Biochemist: The target is a protein from the Microgenomates group, annotated as containing the central Cas2-like domain of a PaaX-like transcriptional repressor. The binder is an antibody Fv with a heavy chain, HC, and a light chain, LC, each numbered sequentially.

Target sequence: MKVILTTLDKNLDWVMVPSRAESYRRLKMGPKADLWDEFWKEYYASSVRDGVEKLLRKGKVEMREVGGVTEVKITNKGRNEVIKLKMGELGIQKLPIWDKKWRMVFFDVDELNKTKRDQLRKWLLKLGLKRMQRSVFVYPYPLEKEIRFLREVLGVPHGVKLVTAELIENDDDLKEIFDL

Starting Fv: VH: EVQLQESGPSLVKPSQTLSLTCSVTGDLLRVRRSSWIRKFPGNKLEYMGYIKLSGATYYHPSLKSRISITRDTSKNQHYLQLSSVTTEDTATYYCANRFLTYWGEGTLVTVSA VL: DIVLTQSPATLSVTPGDSVSLSCRASQSVKTYLHWYQQKSHESPRLLIKYASTLQSGIPSRFSGSGSGTDFTLSINSVETEDFGMYFCQQSYSEPWTFGGGTKLEIK

The two are predicted to dock like this:
Amino acid sequence: MKVILTTLDKNLDWVMVPSRAESYRRLKMGPKADLWDEFWKEYYASSVRDGVEKLLRKGKVEMREVGGVTEVKITNKGRNEVIKLKMGELGIQKLPIWDKKWRMVFFDVDELNKTKRDQLRKWLLKLGLKRMQRSVFVYPYPLEKEIRFLREVLGVPHGVKLVTAELIENDDDLKEIFDL
Amino acid sequence: EVQLQESGPSLVKPSQTLSLTCSVTGDLLRVRRSSWIRKFPGNKLEYMGYIKLSGATYYHPSLKSRISITRDTSKNQHYLQLSSVTTEDTATYYCANRFLTYWGEGTLVTVSA
Amino acid sequence: DIVLTQSPATLSVTPGDSVSLSCRASQSVKTYLHWYQQKSHESPRLLIKYASTLQSGIPSRFSGSGSGTDFTLSINSVETEDFGMYFCQQSYSEPWTFGGGTKLEIK
Repeated sequence: MKVILTTLDKNLDWVMVPSRAESYRRLKMGPKADLWDEFWKEYYASSVRDGVEKLLRKGKVEMREVGGVTEVKITNKGRNEVIKLKMGELGIQKLPIWDKKWRMVFFDVDELNKTKRDQLRKWLLKLGLKRMQRSVFVYPYPLEKEIRFLREVLGVPHGVKLVTAELIENDDDLKEIFDL
Repeated sequence: EVQLQESGPSLVKPSQTLSLTCSVTGDLLRVRRSSWIRKFPGNKLEYMGYIKLSGATYYHPSLKSRISITRDTSKNQHYLQLSSVTTEDTATYYCANRFLTYWGEGTLVTVSA
Repeated sequence: DIVLTQSPATLSVTPGDSVSLSCRASQSVKTYLHWYQQKSHESPRLLIKYASTLQSGIPSRFSGSGSGTDFTLSINSVETEDFGMYFCQQSYSEPWTFGGGTKLEIK
């Protein structure tokens, strides 16, 4: 459930959810109604419970019982799925008419370890960038939003540089790759 | 080495559709996208349009209502159709790659009653 | 549409002369200007791409210069095989356009 993961990602803490043992009526009309209304007021309890159970089986949330209340928290696997969803929703916006500028992405070797570099390469290729070198990628359309998102997600605010080039000589191969 | 060759009728009557084929042989990777260009009597060149790898097309605005550029990748052929021709469409027609590096030999098409 | 104006329309020279052909754009095309040669009964041949880059296989007596609106094709010591039509073409803005051509002919 995209909505459940997104809600949990915003809070980054334990959030009350319905359990199998609690009826929808008891949640809406009982002493726990205000906890429910804080996070789930726009949703049916059965939909939230069913979604949480699926996410629990996939390891995207974890569950605990505290004070008679069932609570869930997003895991790192769940946050990675939220990242994938946001990347898919944002999508790189292609200009109707290419502005004839190239966007180049460079990794700052001093700010990134091997694991972070590998993760970044994976995401840049998934976004459709062309690898020019091990730490250099190119794309024809604006990437500011996508790069800002990646910096935040990887925790590397200074580890990725974005350059807009007015010209790359001998770029016909790039134009062919990007169908320009 | 890549070669492009235009083929089709050399004479077309007014109001009919001009249909040309561009056949690509040799190093096919150099011509995956094609352009069509024509040269009028008097040495005026006009870029007519091109077809992308995606199959989407770009057409010169003055031709947009009458032009169709298509391709058959299994045959390594690109096609030009120009409908409702007039004597003003008399020209030598060329196919080329996207960047106009490789050109066909050209074919003269005369539009005459 | 960006209009490319070539001058002169005709240039009569003797083999061995050095010549310059002009192409002027109605608005800036940056360096997105290309030069072609077309001899009688032949297809156009790319000479210079992106204002100044010599195409592979083209003799070094050909050179290009300029940016923005003002471009020049130079031929150092014209040879007999150089006579024919010369066209400039811009790829900065669609529709792509060609100049009207300069005819290089023997005096």

Where does the antibody sit?

Structural biologist: All structures and outcomes here are computed, with nothing measured in a lab. The site includes a target loop around Lys100 and a largely acidic stretch from Glu166 to Leu180, with Asp172, Lys175 and Glu176 on a helix. At the start, HC Arg32 and Arg33 form salt bridges with target Glu176, and Arg33 also pairs with target Asp179. LC Tyr32, Ser91 and Tyr92 gather around target Lys100.

Biochemist: Let's compare each variant with the best design so far, the baseline. What does LC lysine 30 to arginine do?

Structural biologist: Predicted binding is improved, and this becomes the baseline. In CDR-L1, the lysine only grazes target Glu166. Arginine forms a salt bridge with it and a hydrogen bond to the backbone of target Lys100. Its broad guanidinium group can donate hydrogen bonds in several directions, which probably helps it link these parts of the site.

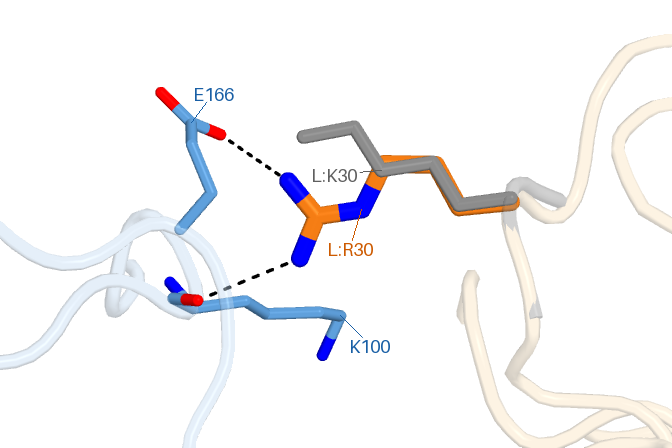
LC lysine 30 to arginine beside target Lys100 and Glu166, with the old side chain gray, the new one orange and target residues blue. Dashes in these pictures mark polar contacts in a single prediction; the description keeps to bonds found in a majority of the models.

Biochemist: And HC tyrosine 58 to phenylalanine?

Structural biologist: Predicted binding is essentially unchanged, so the baseline stays. Neither ring makes a lasting target contact from this CDR-H2 position, which suggests the hydroxyl has little to do at the interface.

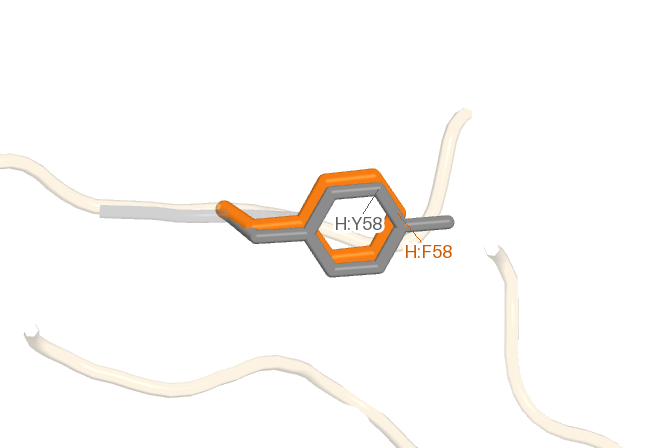
HC tyrosine 58 to phenylalanine, with no target residue near enough to draw.

Biochemist: What about HC arginine 30 to lysine, LC glutamine 55 to methionine and LC tyrosine 92 to leucine together?

Structural biologist: Computed binding goes up, and all three are carried forward. HC position 30 and LC position 55 have no stable target contact before or after. In CDR-L3, Leu92 does what the tyrosine does, resting against target Lys100 and hydrogen bonding to it through its own backbone. Elsewhere, HC Leu53 gains contact with target Glu176, while LC Arg30 now lies against target Lys100 and bonds to the backbone of target Asp99. The smaller leucine may let the loops settle closer, but no single mutation can take the credit.

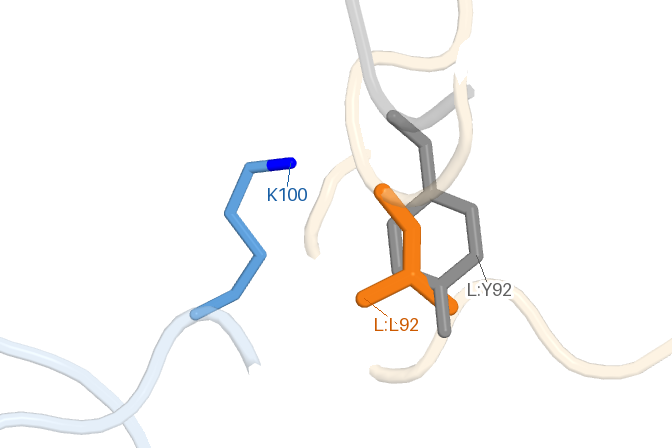
LC tyrosine 92 to leucine beside target Lys100.

Biochemist: Take HC arginine 32 to glutamine, lysine 52 to asparagine and serine 54 to arginine. What happens?

Structural biologist: Computed binding goes down sharply, and the variant is set aside. In the baseline, HC Arg32 pairs with target Glu176, HC Lys52 lies against target Asp179, and the HC Ser54 backbone bonds to that aspartate. The variant cannot be placed reliably on the target. Removing positive charges beside these acids is a plausible cause, though the new arginine could also fit poorly.

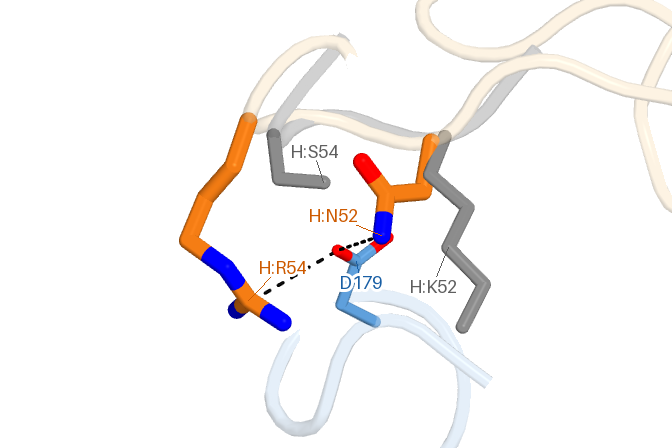
HC lysine 52 to asparagine and serine 54 to arginine near target Asp179.

Biochemist: How does LC leucine 92 to tryptophan fare?

Structural biologist: Predicted binding is reduced, so leucine stays. Tryptophan keeps the same contacts with target Lys100, but LC Arg30 loses its hydrogen bonds to the backbone of target Asp99 and Lys100, and HC Leu53 parts from target Glu176. The bulky indole seems to be accommodated at the expense of other contacts.

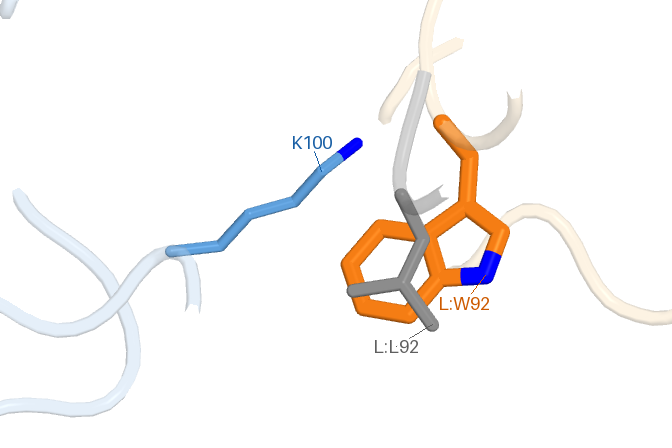
LC leucine 92 to tryptophan beside target Lys100.

Biochemist: And HC leucine 53 to tyrosine?

Structural biologist: Predicted binding is greatly reduced, and the baseline holds. This CDR-H2 leucine nestles against target Glu176 and Asp179, with its backbone hydrogen bonded to Asp179. With tyrosine, no trustworthy arrangement of the complex emerges. The long, rigid ring may not fit the space leucine fills.

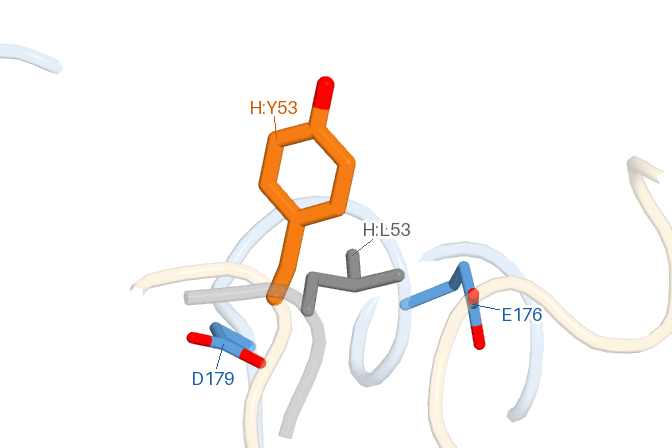
HC leucine 53 to tyrosine with target Glu176 and Asp179.

Biochemist: What does changing LC arginine 30 back to lysine do in this baseline?

Structural biologist: Computed binding goes down a long way, so arginine is kept. It bonds to the backbone of target Asp99 and Lys100 and lies along target Lys100 and Lys101, despite the like charge. Lysine retains only the salt bridge to target Glu166. HC Arg33 gains contact with target Leu180, but HC Leu53, LC Tyr50 and LC Thr53 lose contacts with target Glu176, Asp171 and Glu169, respectively. Positive charge alone appears insufficient here.

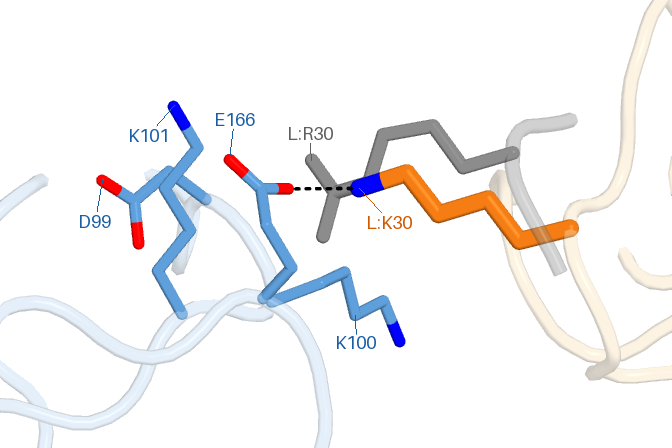
LC arginine 30 to lysine with target Asp99, Lys100, Lys101 and Glu166.

Biochemist: What comes of HC serine 54 to threonine with LC arginine 30 to glycine and LC tyrosine 32 to asparagine?

Structural biologist: Predicted binding is much reduced, and none is adopted. HC Thr54 preserves the backbone bond to target Asp179, but both CDR-L1 positions let go of the target. The arginine's network disappears, as do the tyrosine's packing against target Lys100 and Leu167 and its bonds to the backbone of target Lys100 and Glu166. LC Tyr50 also trades a hydrogen bond from target Asp171 to Asp172. Given the lysine result, losing arginine probably contributes, though its share is uncertain.

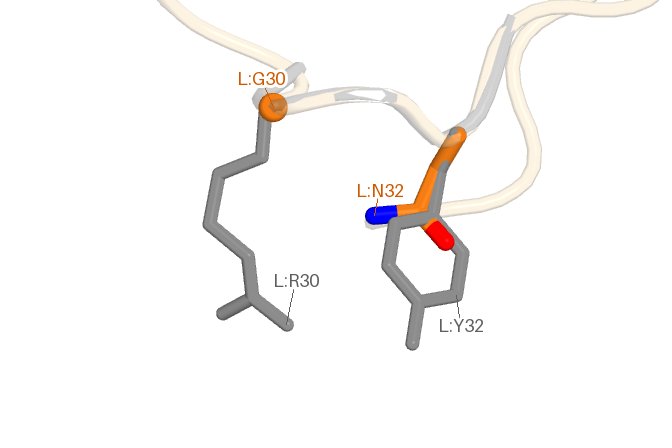
LC arginine 30 to glycine and tyrosine 32 to asparagine, with the old binder overlaid on the new pose and no target residue near enough to draw.

Biochemist: How about HC leucine 53 to serine?

Structural biologist: Computed binding goes down steeply, and leucine remains. There is no dependable structure from which to read new contacts. Serine is small and polar, so it presumably cannot replace leucine's packing against target Glu176 and Asp179. Together with the tyrosine result, this suggests a need for a medium-sized aliphatic side chain.

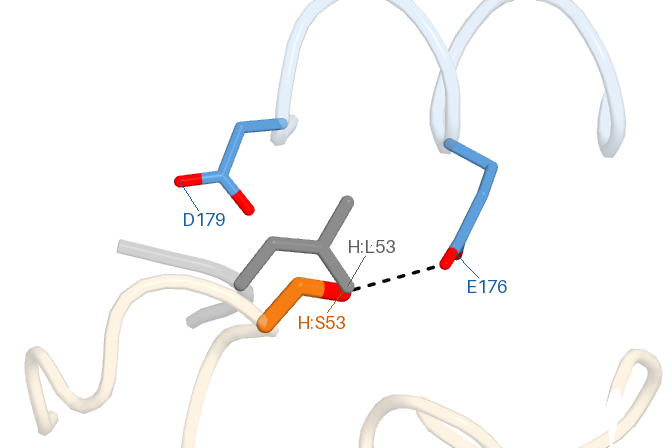
HC leucine 53 to serine with target Glu176 and Asp179.

Biochemist: And LC tyrosine 32 to leucine?

Structural biologist: Predicted binding is about level, so the baseline keeps tyrosine. Leucine still rests against target Lys100 but gives up the hydrogen bonds and the contact with target Leu167. LC Leu92 also stops packing against target Lys100, and LC Lys49 comes near the like charge of target Lys175. Those changes cost surprisingly little, so nonpolar contact with Lys100 may be this position's main job.

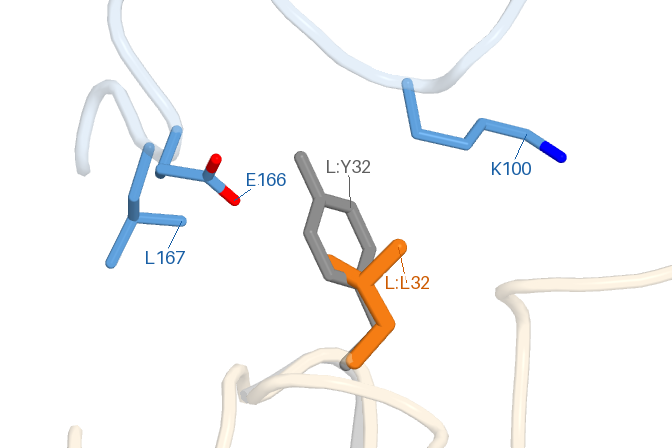
LC tyrosine 32 to leucine with target Lys100, Glu166 and Leu167.

Biochemist: What about LC leucine 92 to isoleucine?

Structural biologist: That leaves predicted binding roughly unchanged, and leucine stays. Isoleucine still touches target Lys100, although the backbone hydrogen bond is lost. Either aliphatic shape seems acceptable, and that bond looks dispensable.

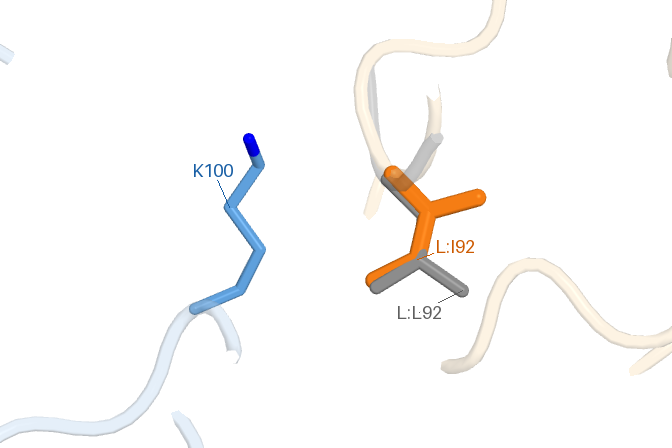
LC leucine 92 to isoleucine beside target Lys100.

Biochemist: What does HC arginine 98 to glutamine do?

Structural biologist: Computed binding goes down heavily, so the mutation is dropped. This CDR-H3 arginine only brushes target Leu180, yet without it the antibody has no well-defined placement. The contacts don't explain so large an effect. Its charge may complement the acidic site, or it may support the loop's shape.

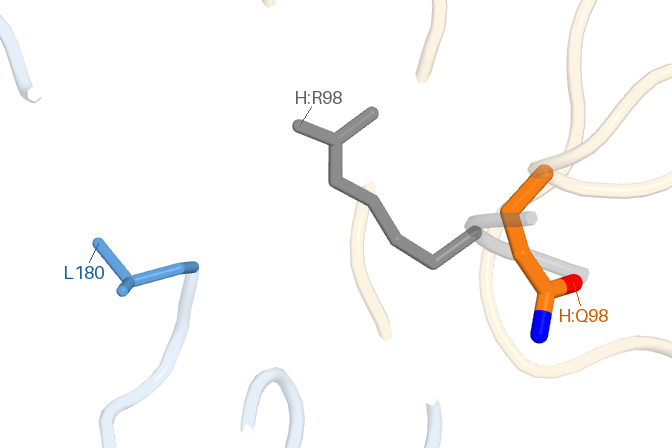
HC arginine 98 to glutamine near target Leu180.

Biochemist: Consider HC leucine 53 to asparagine, HC serine 54 to leucine and LC threonine 31 to asparagine.

Structural biologist: Predicted binding is strongly reduced, and the baseline stands. The original HC residues both hold target Asp179 through their backbones, while LC Thr31 just skims target Leu167. The variant's structure is too uncertain to interpret. A polar replacement for HC Leu53 echoes the serine variant, but the other mutations may matter too.

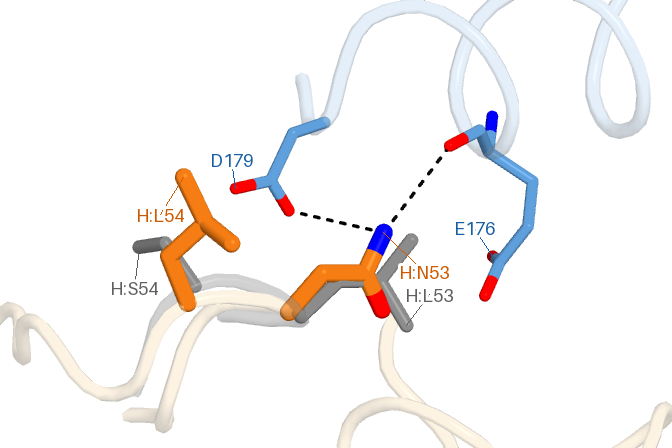
HC leucine 53 to asparagine and serine 54 to leucine with target Glu176 and Asp179.

Biochemist: And HC leucine 53 to isoleucine, HC serine 54 to glutamine and LC serine 91 to proline?

Structural biologist: Computed binding goes down, so none is retained. Each position keeps its contacts: HC Ile53 with target Glu176 and Asp179, HC Gln54 with target Asp179, and LC Pro91 with target Lys100. However, LC Tyr32 loses its bond to the backbone of target Glu166, and LC Tyr50 its packing against target Asp171. Proline might disturb the neighbouring loops, but the cause isn't isolated.

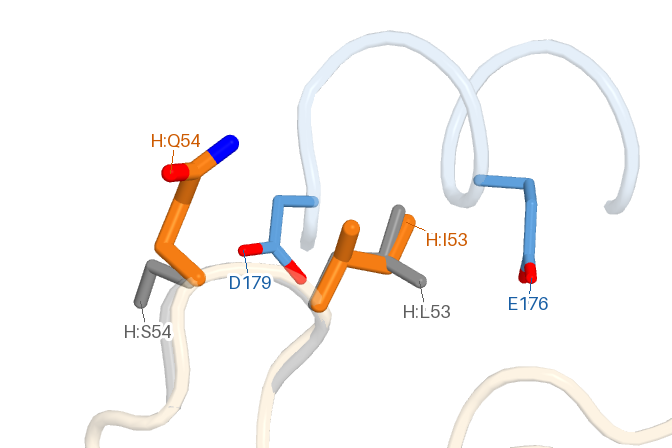
HC leucine 53 to isoleucine and serine 54 to glutamine with target Glu176 and Asp179.

Biochemist: What follows from HC arginine 33 to lysine, HC leucine 53 to glycine and LC serine 91 to asparagine?

Structural biologist: Predicted binding is reduced by a wide margin, leaving the baseline in place. In CDR-H1, Arg33 forms salt bridges with target Glu176 and Asp179 and bonds to the backbone of target Lys175 and Leu180. The variant yields no credible complex. Lysine probably cannot reproduce that network, and glycine removes the leucine's packing surface. Neither effect can be separated from the LC change beside target Lys100.

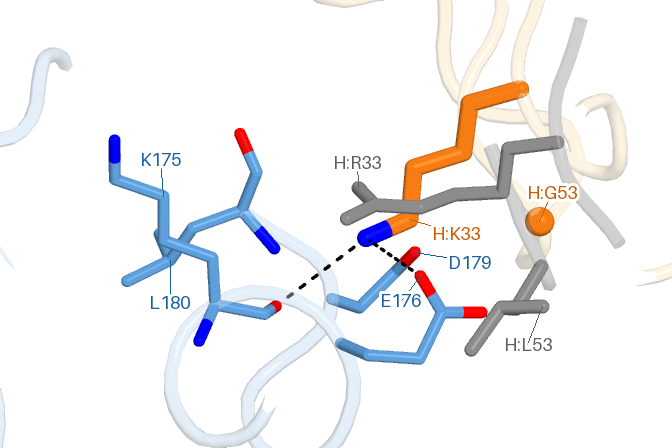
HC arginine 33 to lysine and leucine 53 to glycine with target Lys175, Glu176, Asp179 and Leu180.

Biochemist: How does LC serine 91 to glutamate fare?

Structural biologist: Computed binding goes up, making this the baseline. The CDR-L3 backbone still bonds to target Lys100, and the longer, acidic side chain adds a salt bridge to target Lys175. That pairing apparently outweighs HC Arg98 now sitting near the same positive lysine and LC Tyr32 losing its bond to the backbone of target Glu166.

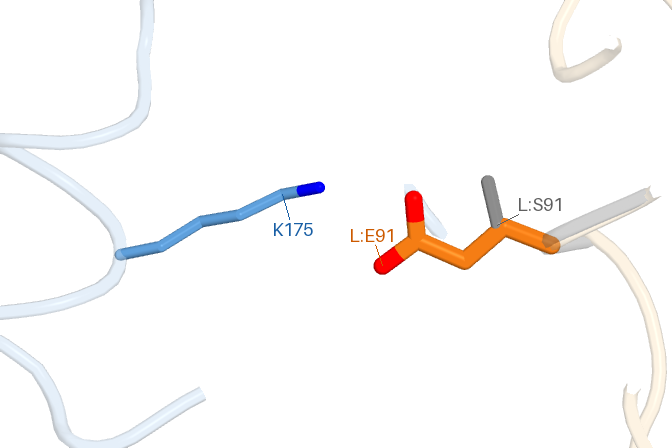
LC serine 91 to glutamate beside target Lys175.

Biochemist: Which design is best overall?

Structural biologist: That one. It carries HC arginine 30 to lysine, plus LC lysine 30 to arginine, glutamine 55 to methionine, serine 91 to glutamate and tyrosine 92 to leucine. Predicted binding is greatly improved over the start, though confidence in the modelled interface is moderate.

Final Fv: VH: EVQLQESGPSLVKPSQTLSLTCSVTGDLLKVRRSSWIRKFPGNKLEYMGYIKLSGATYYHPSLKSRISITRDTSKNQHYLQLSSVTTEDTATYYCANRFLTYWGEGTLVTVSA VL: DIVLTQSPATLSVTPGDSVSLSCRASQSVRTYLHWYQQKSHESPRLLIKYASTLMSGIPSRFSGSGSGTDFTLSINSVETEDFGMYFCQQELSEPWTFGGGTKLEIK

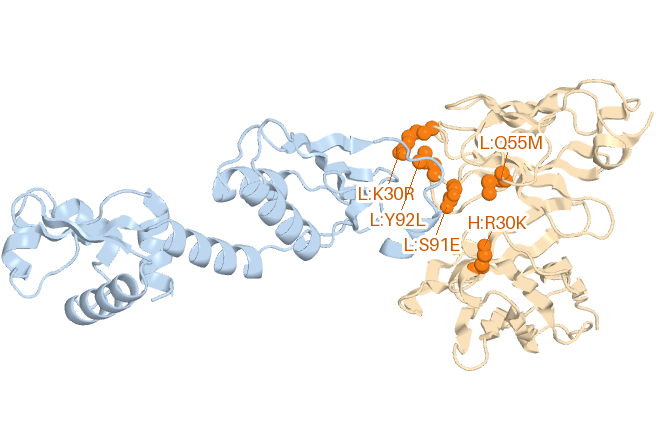
The whole final complex, with the target pale blue, the binder pale orange and side chains that differ from the start as orange spheres.

Biochemist: So what does this target want from a binder?

Structural biologist: The predictions favor positive charge facing target Glu176, Asp179 and Leu180, supplied by HC Arg32, Arg33, Lys52 and Arg98, although only Arg98 is tested alone. Beside them, they favor leucine at HC 53. Around target Lys100, they favor arginine at LC 30, a packing residue such as tyrosine or leucine at LC 32, and leucine or isoleucine at LC 92. Even in this acidic site, they reward glutamate at LC 91, where it reaches target Lys175.

They argue against tyrosine or serine at HC 53, tryptophan at LC 92, neutralizing the HC charges at the site, and treating lysine as a substitute for arginine at LC 30.